Reshaping a nanobody against a protein from plasmid pRGI00936

The target is a protein from pRGI00936, a plasmid of an uncultured bacterium, and the sequence used here may be just one domain. The site spans several helices and the loops beside them, with a mix of hydrophobic and charged side chains.

Target sequence: MYKVSEVAKLVGVSTAAIYKELKRIDNKFITVDNGKKFITEEGFRYFQERYKSKESVRVDDDIVRSLLAQMEEKDRQIAERDKQINQLIEQSKNYQILLKTEQDKMVIVAQEKPKLLSRLFHR

The binder is a nanobody of 115 residues, which starts as: EVQLVESGGGLVQAGESLRLSCAASGSTSIPVLRGWYRQPPGKQREGVAAIDYRDITRYAESVKGRFAISKANAKNTVYLQMNSLRPEDTAVYYCKVQTFDGPYWGQGTQVTVSS

All structures and binding outcomes here are computed, not measured. Each candidate is built on the best design so far, called the parent, and compared with it. Changes are always to the binder, and numbering runs sequentially along each chain rather than by an antibody scheme.

What does Y53W do in CDR2, where the tyrosine rests on target L10 and V59 and makes a backbone hydrogen bond to Q48? Predicted binding is improved, and this candidate becomes the parent. Tryptophan keeps the bond and lies against target L10, V11, F44, F47, Q48 and Y51. Its larger ring probably fills this largely hydrophobic patch better.

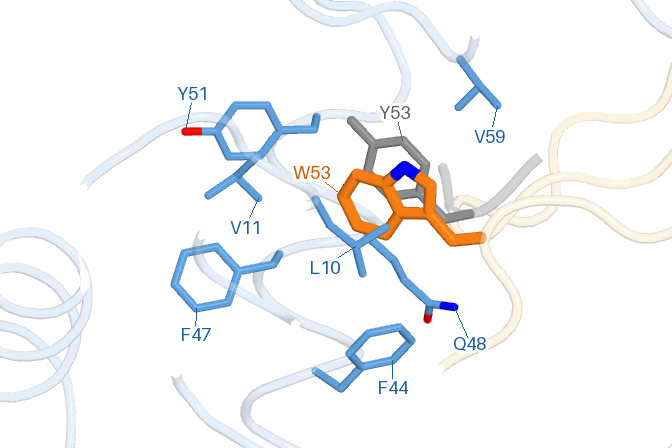
Y53W with target L10, V11, F44, F47, Q48, Y51 and V59, showing the old side chain in gray, the new in orange and target residues in blue. Dashes in these pictures mark polar contacts in a single prediction; the text counts only contacts that most of the models share.

How does S29T/I30F/A50L fare, given that S29 and I30 in CDR1 hydrogen-bond to target E6, I30 also touches Y2, L10 and F44, and A50 in CDR2 meets target I63? It reduces predicted binding. Leucine reaches target V64 and L67, but both hydrogen bonds to E6 disappear, which may outweigh the added packing.

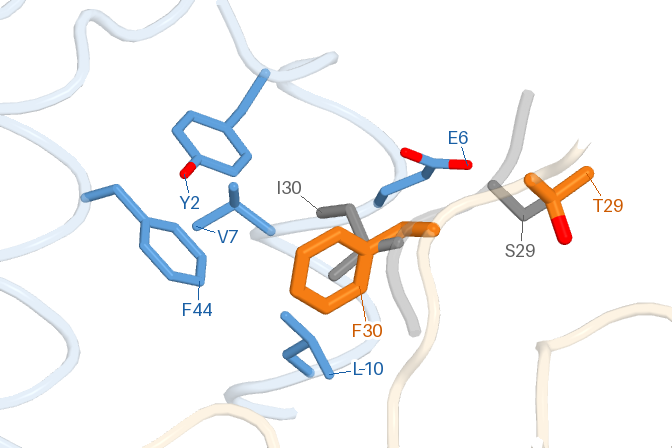
I30F and S29T beside target Y2, E6, V7, L10 and F44.

What about D55Y, at a CDR2 position that only grazes target Q48? Predicted binding is reduced. The tyrosine hydrogen-bonds to target R45, while binder W53 loses touch with target Y51, so the new bond may come at a neighbor's expense.

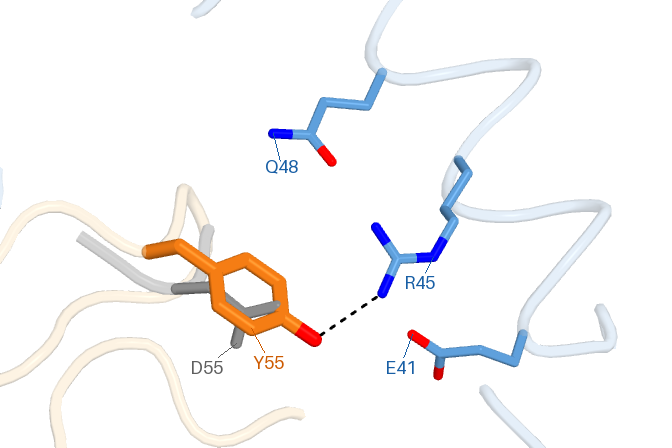
D55Y with target E41, R45 and Q48.

What happens with T28S/W53Y/Q98R, when T28 in CDR1 skims target K3 and E6, W53 occupies the hydrophobic patch, and Q98 in CDR3 leans on target D61? This candidate has reduced predicted binding. Arginine gains a salt bridge to target D61, but tyrosine gives up V11, F44, F47 and Y51. Undoing the tryptophan is the likeliest cost.

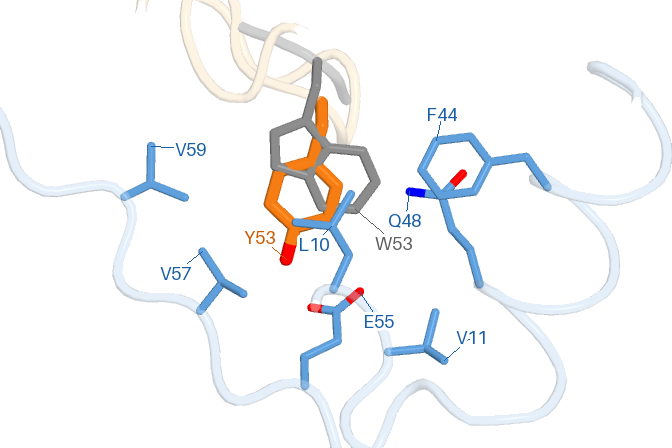
W53Y among target residues including L10, V11, F44, Q48 and V59.

And T28S/W53Y/R54E, which alters the lightly engaged T28 and the well-packed W53 along with R54, a CDR2 residue bonded to the backbone of target V57? Predicted binding is greatly reduced, and no reliable pose emerges. Beyond the loss of tryptophan, a glutamate near target E55 could be unfavorable, though there are no contacts to confirm it.

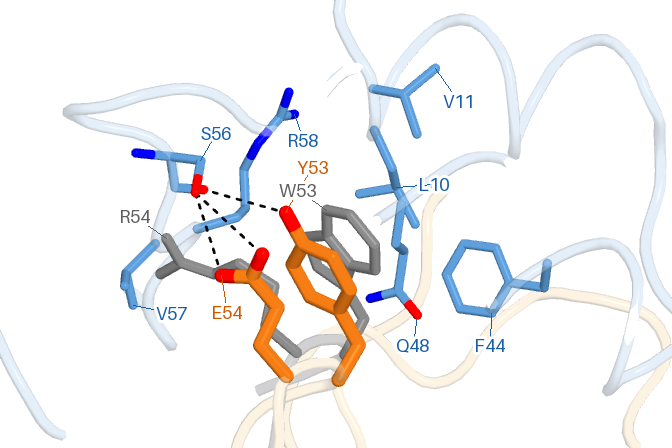
W53Y and R54E with target L10, V11, F44, Q48, S56, V57 and R58.

Does R58P matter, replacing a CDR2 arginine that lies against target V64? Predicted binding is essentially unchanged, so the parent stays. Proline touches target L67 instead, apparently trading one hydrophobic contact for a comparable one.

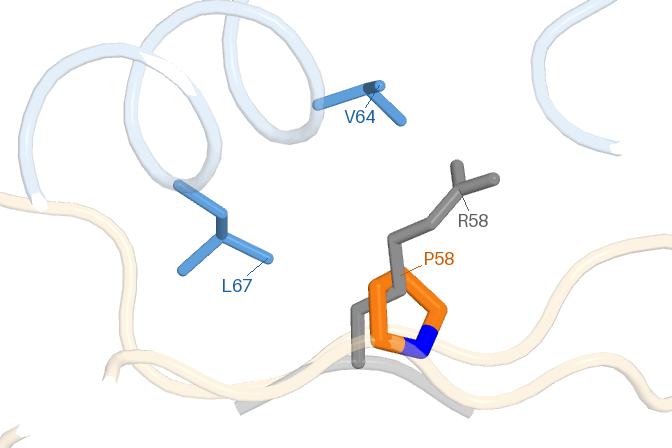
R58P beside target V64 and L67.

What comes of W53Y/F100L, changing both the tryptophan in the patch and a CDR3 phenylalanine that sits on target E6, K9 and L10? The pair reduces predicted binding. Tyrosine again misses the target's aromatic residues, despite a new hydrogen bond to E55, and leucine exchanges target K9 and L10 for V57. Either loss could contribute.

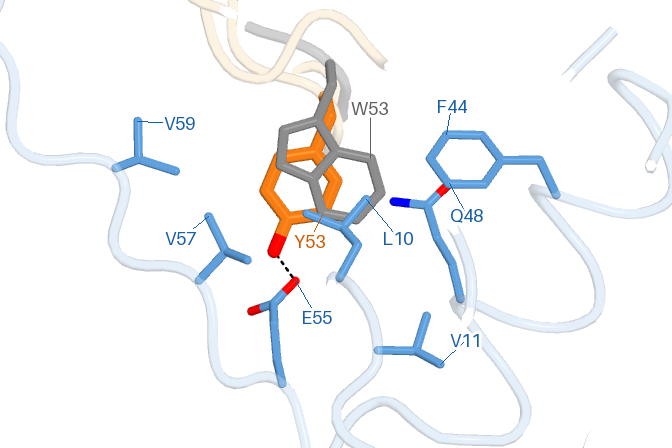
W53Y with target residues including L10, F44, Q48, E55 and V59.

How does R54V play out, given the arginine's hydrogen bond to the backbone of target V57? It leaves predicted binding about unchanged and is not kept. Valine nestles against target Q48, K52 and E55, which may make up for the missing bond.

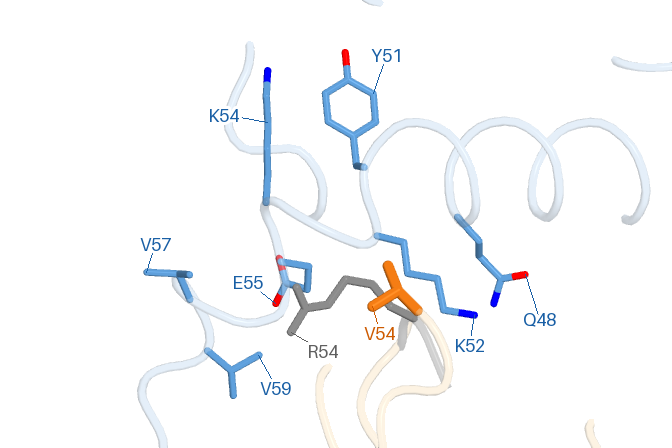
R54V near target residues including Q48, K52, E55 and V57.

What if R54K/I56R replaces that same arginine and a CDR2 isoleucine touching target K52? Predicted binding is reduced. Both new side chains form salt bridges with target E55, but binder W53 loses target V11 and binder V32 loses target L10. The charge pairs may be poor compensation for that hydrophobic packing.

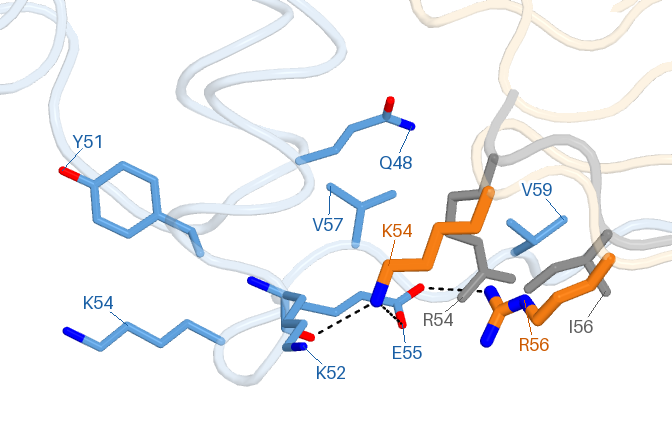
R54K and I56R with target residues including K52, E55 and V57.

Where does R58V/Q98W lead, with the old residues resting on target V64 and D61 respectively? It leads to reduced predicted binding. Neither replacement holds a lasting contact, the pose shifts, and binder L33 parts from target D61 and I63. A bulky, uncharged ring may suit the acidic loop poorly, but its effect cannot be separated from the valine's.

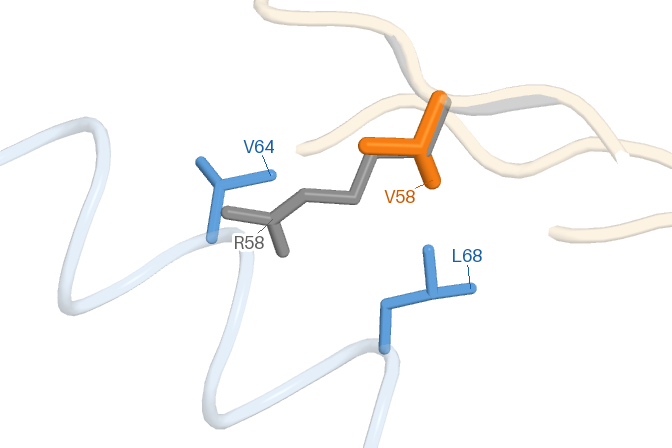
R58V with target V64 and L68, the old binder superimposed on the new pose.

What does R34T/K96R/Q98R do, where R34 in CDR1 has no stable target partner, K96 in CDR3 pairs with target D61, and Q98 touches that same aspartate? Predicted binding is improved, and all three changes pass into the parent. Both arginines form salt bridges with target D61, and R98 also bonds to the backbone of D60. Elsewhere, binder R58 reaches target L67 and L68, while T34 stays out of contact. Added positive charge at the acidic loop is a plausible reason, though no change is tested alone.

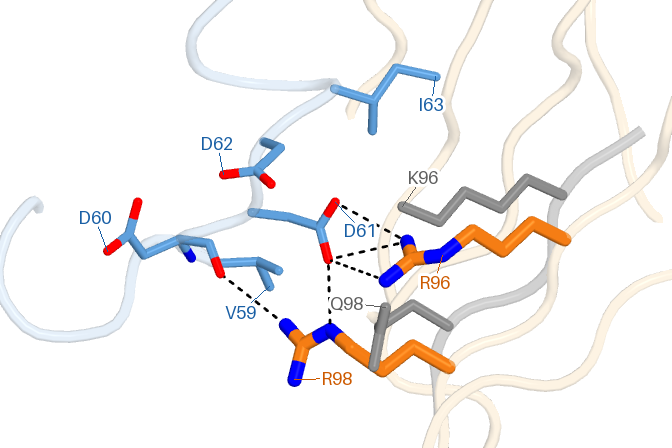
Q98R and K96R beside target V59, D60, D61, D62 and I63.

How about R58F/Y59L in CDR2, where the arginine lies along target V64, L67 and L68, close to the target's own R58, and the tyrosine just brushes L67? This pair improves predicted binding and is carried forward. Phenylalanine keeps the hydrophobic contacts without the like-charge pairing, which may explain the gain. Leucine still only brushes target L67, but a contribution from it cannot be excluded.

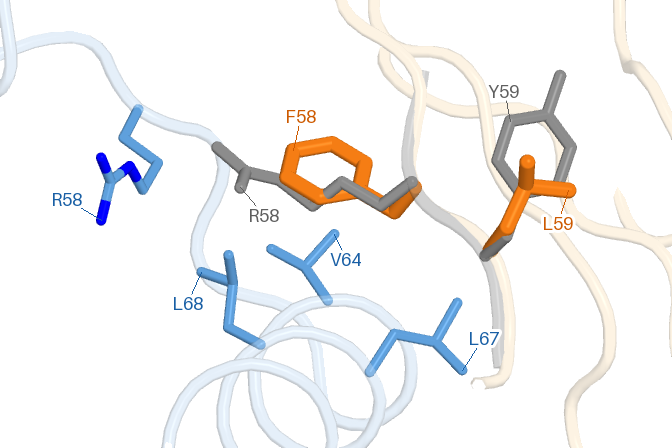
R58F and Y59L with target R58, V64, L67 and L68.

What follows from I30R/V32L/F100W, when all three old residues meet target L10, with I30 also on Y2, E6 and F44, V32 on V59, and F100 on E6 and K9? Predicted binding is sharply reduced, and the binder cannot be placed with confidence. Putting a charge into the hydrophobic surroundings of position 30 is one suspect, and crowding by the larger side chains is another.

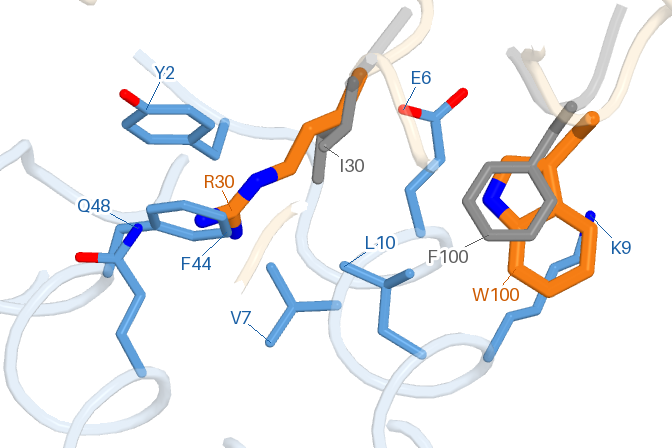
I30R and F100W, overlaid on the parent's pose, with target residues including Y2, E6, K9, L10 and F44.

How does S29D/W53F compare, swapping the serine bonded to target E6 and the tryptophan that spans the patch from L10 to Y51? It greatly reduces predicted binding. Aspartate pairs with target K3 but sits near the negative E6, and phenylalanine loses target V11, F47, Y51 and V57. Repulsion and thinner packing probably add up.

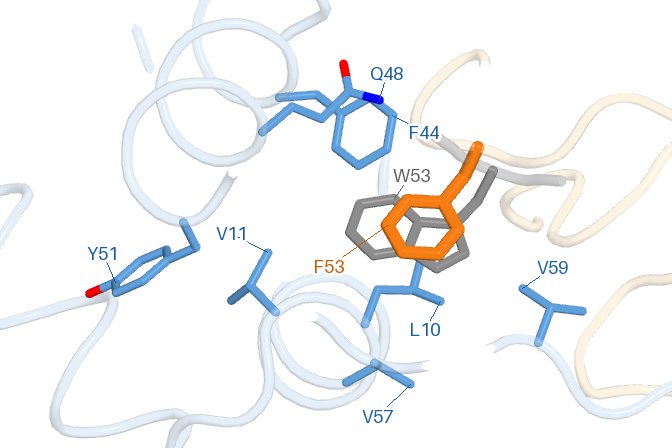
W53F with target L10, V11, F44, Q48, Y51, V57 and V59.

What of W53F/L59M/R98L, with W53 in its patch, L59 at the edge of target L67, and R98 bonded to target D60 and D61? Predicted binding is strongly reduced. The binder adopts a different pose, with phenylalanine reaching target D60 and V64, leucine on L67 and M71, and methionine out of steady contact. Losing the large ring and the salt bridge together may remove what holds the orientation.

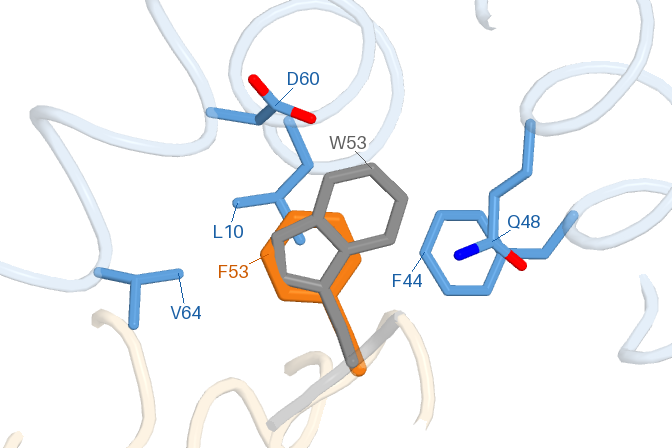
W53F with target L10, F44, Q48, D60 and V64, the old binder superimposed on the new pose.

What does W53E do by itself, at the position packed against target L10, V11, F44, F47 and Y51? The result is a large reduction in predicted binding, with no dependable pose. Glutamate lacks the broad ring, and its charge is probably costly to bury among these residues.

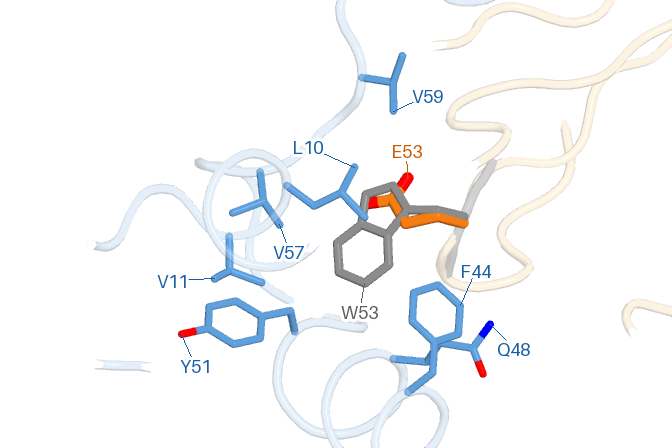
W53E, overlaid on the parent's pose, with target residues including L10, V11, F44 and Y51.

Does F58Y make a difference where phenylalanine covers target V64, L67 and L68? Predicted binding is roughly unchanged, and the parent keeps phenylalanine. Tyrosine touches the same residues, suggesting that its hydroxyl is tolerated but adds little.

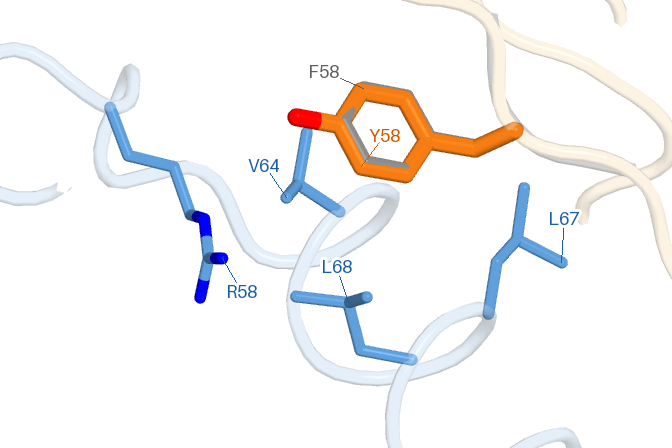
F58Y beside target R58, V64, L67 and L68.

What is the effect of D55E/L59V/R98H, where D55 and L59 hardly reach target Q48 and L67, and R98 engages target D60 and D61? Predicted binding is greatly reduced. Glutamate remains peripheral, valine and histidine find no stable partners, and the pose shifts, costing binder V32, L33 and Y37 some packing. Histidine is shorter than arginine and mostly neutral, so the lost salt bridge is a likely contributor.

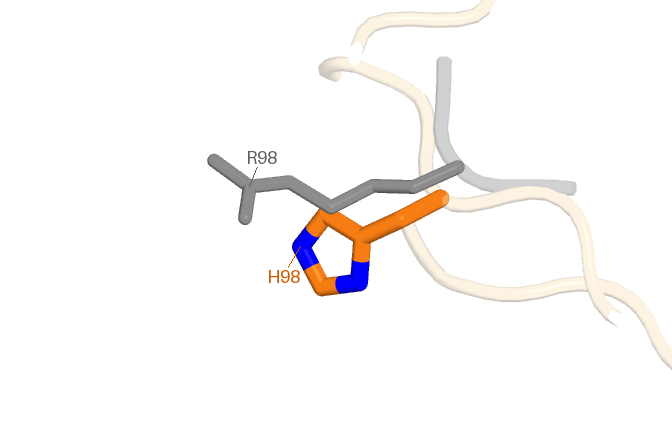
R98H, with the old binder superimposed on the new pose and no target residue near enough to draw.

The best design overall is the R58F/Y59L candidate, which carries R34T/Y53W/R58F/Y59L/K96R/Q98R relative to the start. Its predicted binding is greatly improved over the starting nanobody, though confidence in the modelled interface is only moderate.

Its sequence is: EVQLVESGGGLVQAGESLRLSCAASGSTSIPVLTGWYRQPPGKQREGVAAIDWRDITFLAESVKGRFAISKANAKNTVYLQMNSLRPEDTAVYYCRVRTFDGPYWGQGTQVTVSS

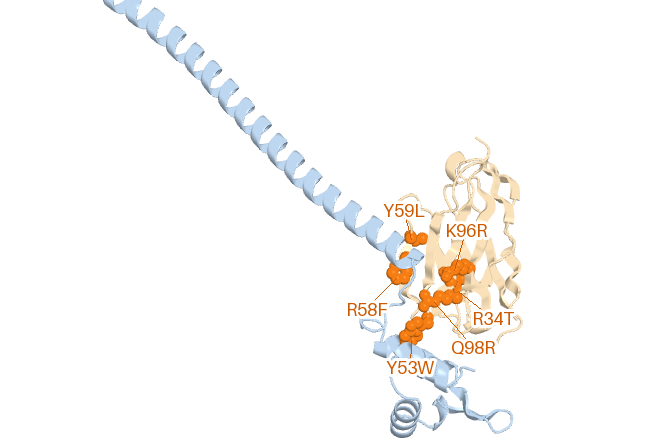
The whole final complex, with the target in pale blue, the binder in pale orange and side chains that differ from the start as orange spheres.

So what does this target want? The predictions most clearly favor tryptophan at binder position 53, filling the patch around target L10, V11, F44, F47 and Y51. They also favor arginines at 96 and 98 facing target D61, and phenylalanine or tyrosine at 58 over target V64, L67 and L68, although those gains come from grouped changes. Binder S29 supplies a hydrogen bond to target E6, while the hydrophobic I30, V32 and F100 gather around target L10. Position 54 accepts valine as well as arginine.

The predictions argue against a smaller ring or a negative charge at 53. With less certainty, they also disfavor an acid at 29, extra bulk or charge at 30, and a neutral replacement for the arginine at 98. A new hydrogen bond or salt bridge does not appear to pay when it comes with the loss of hydrophobic packing around position 53.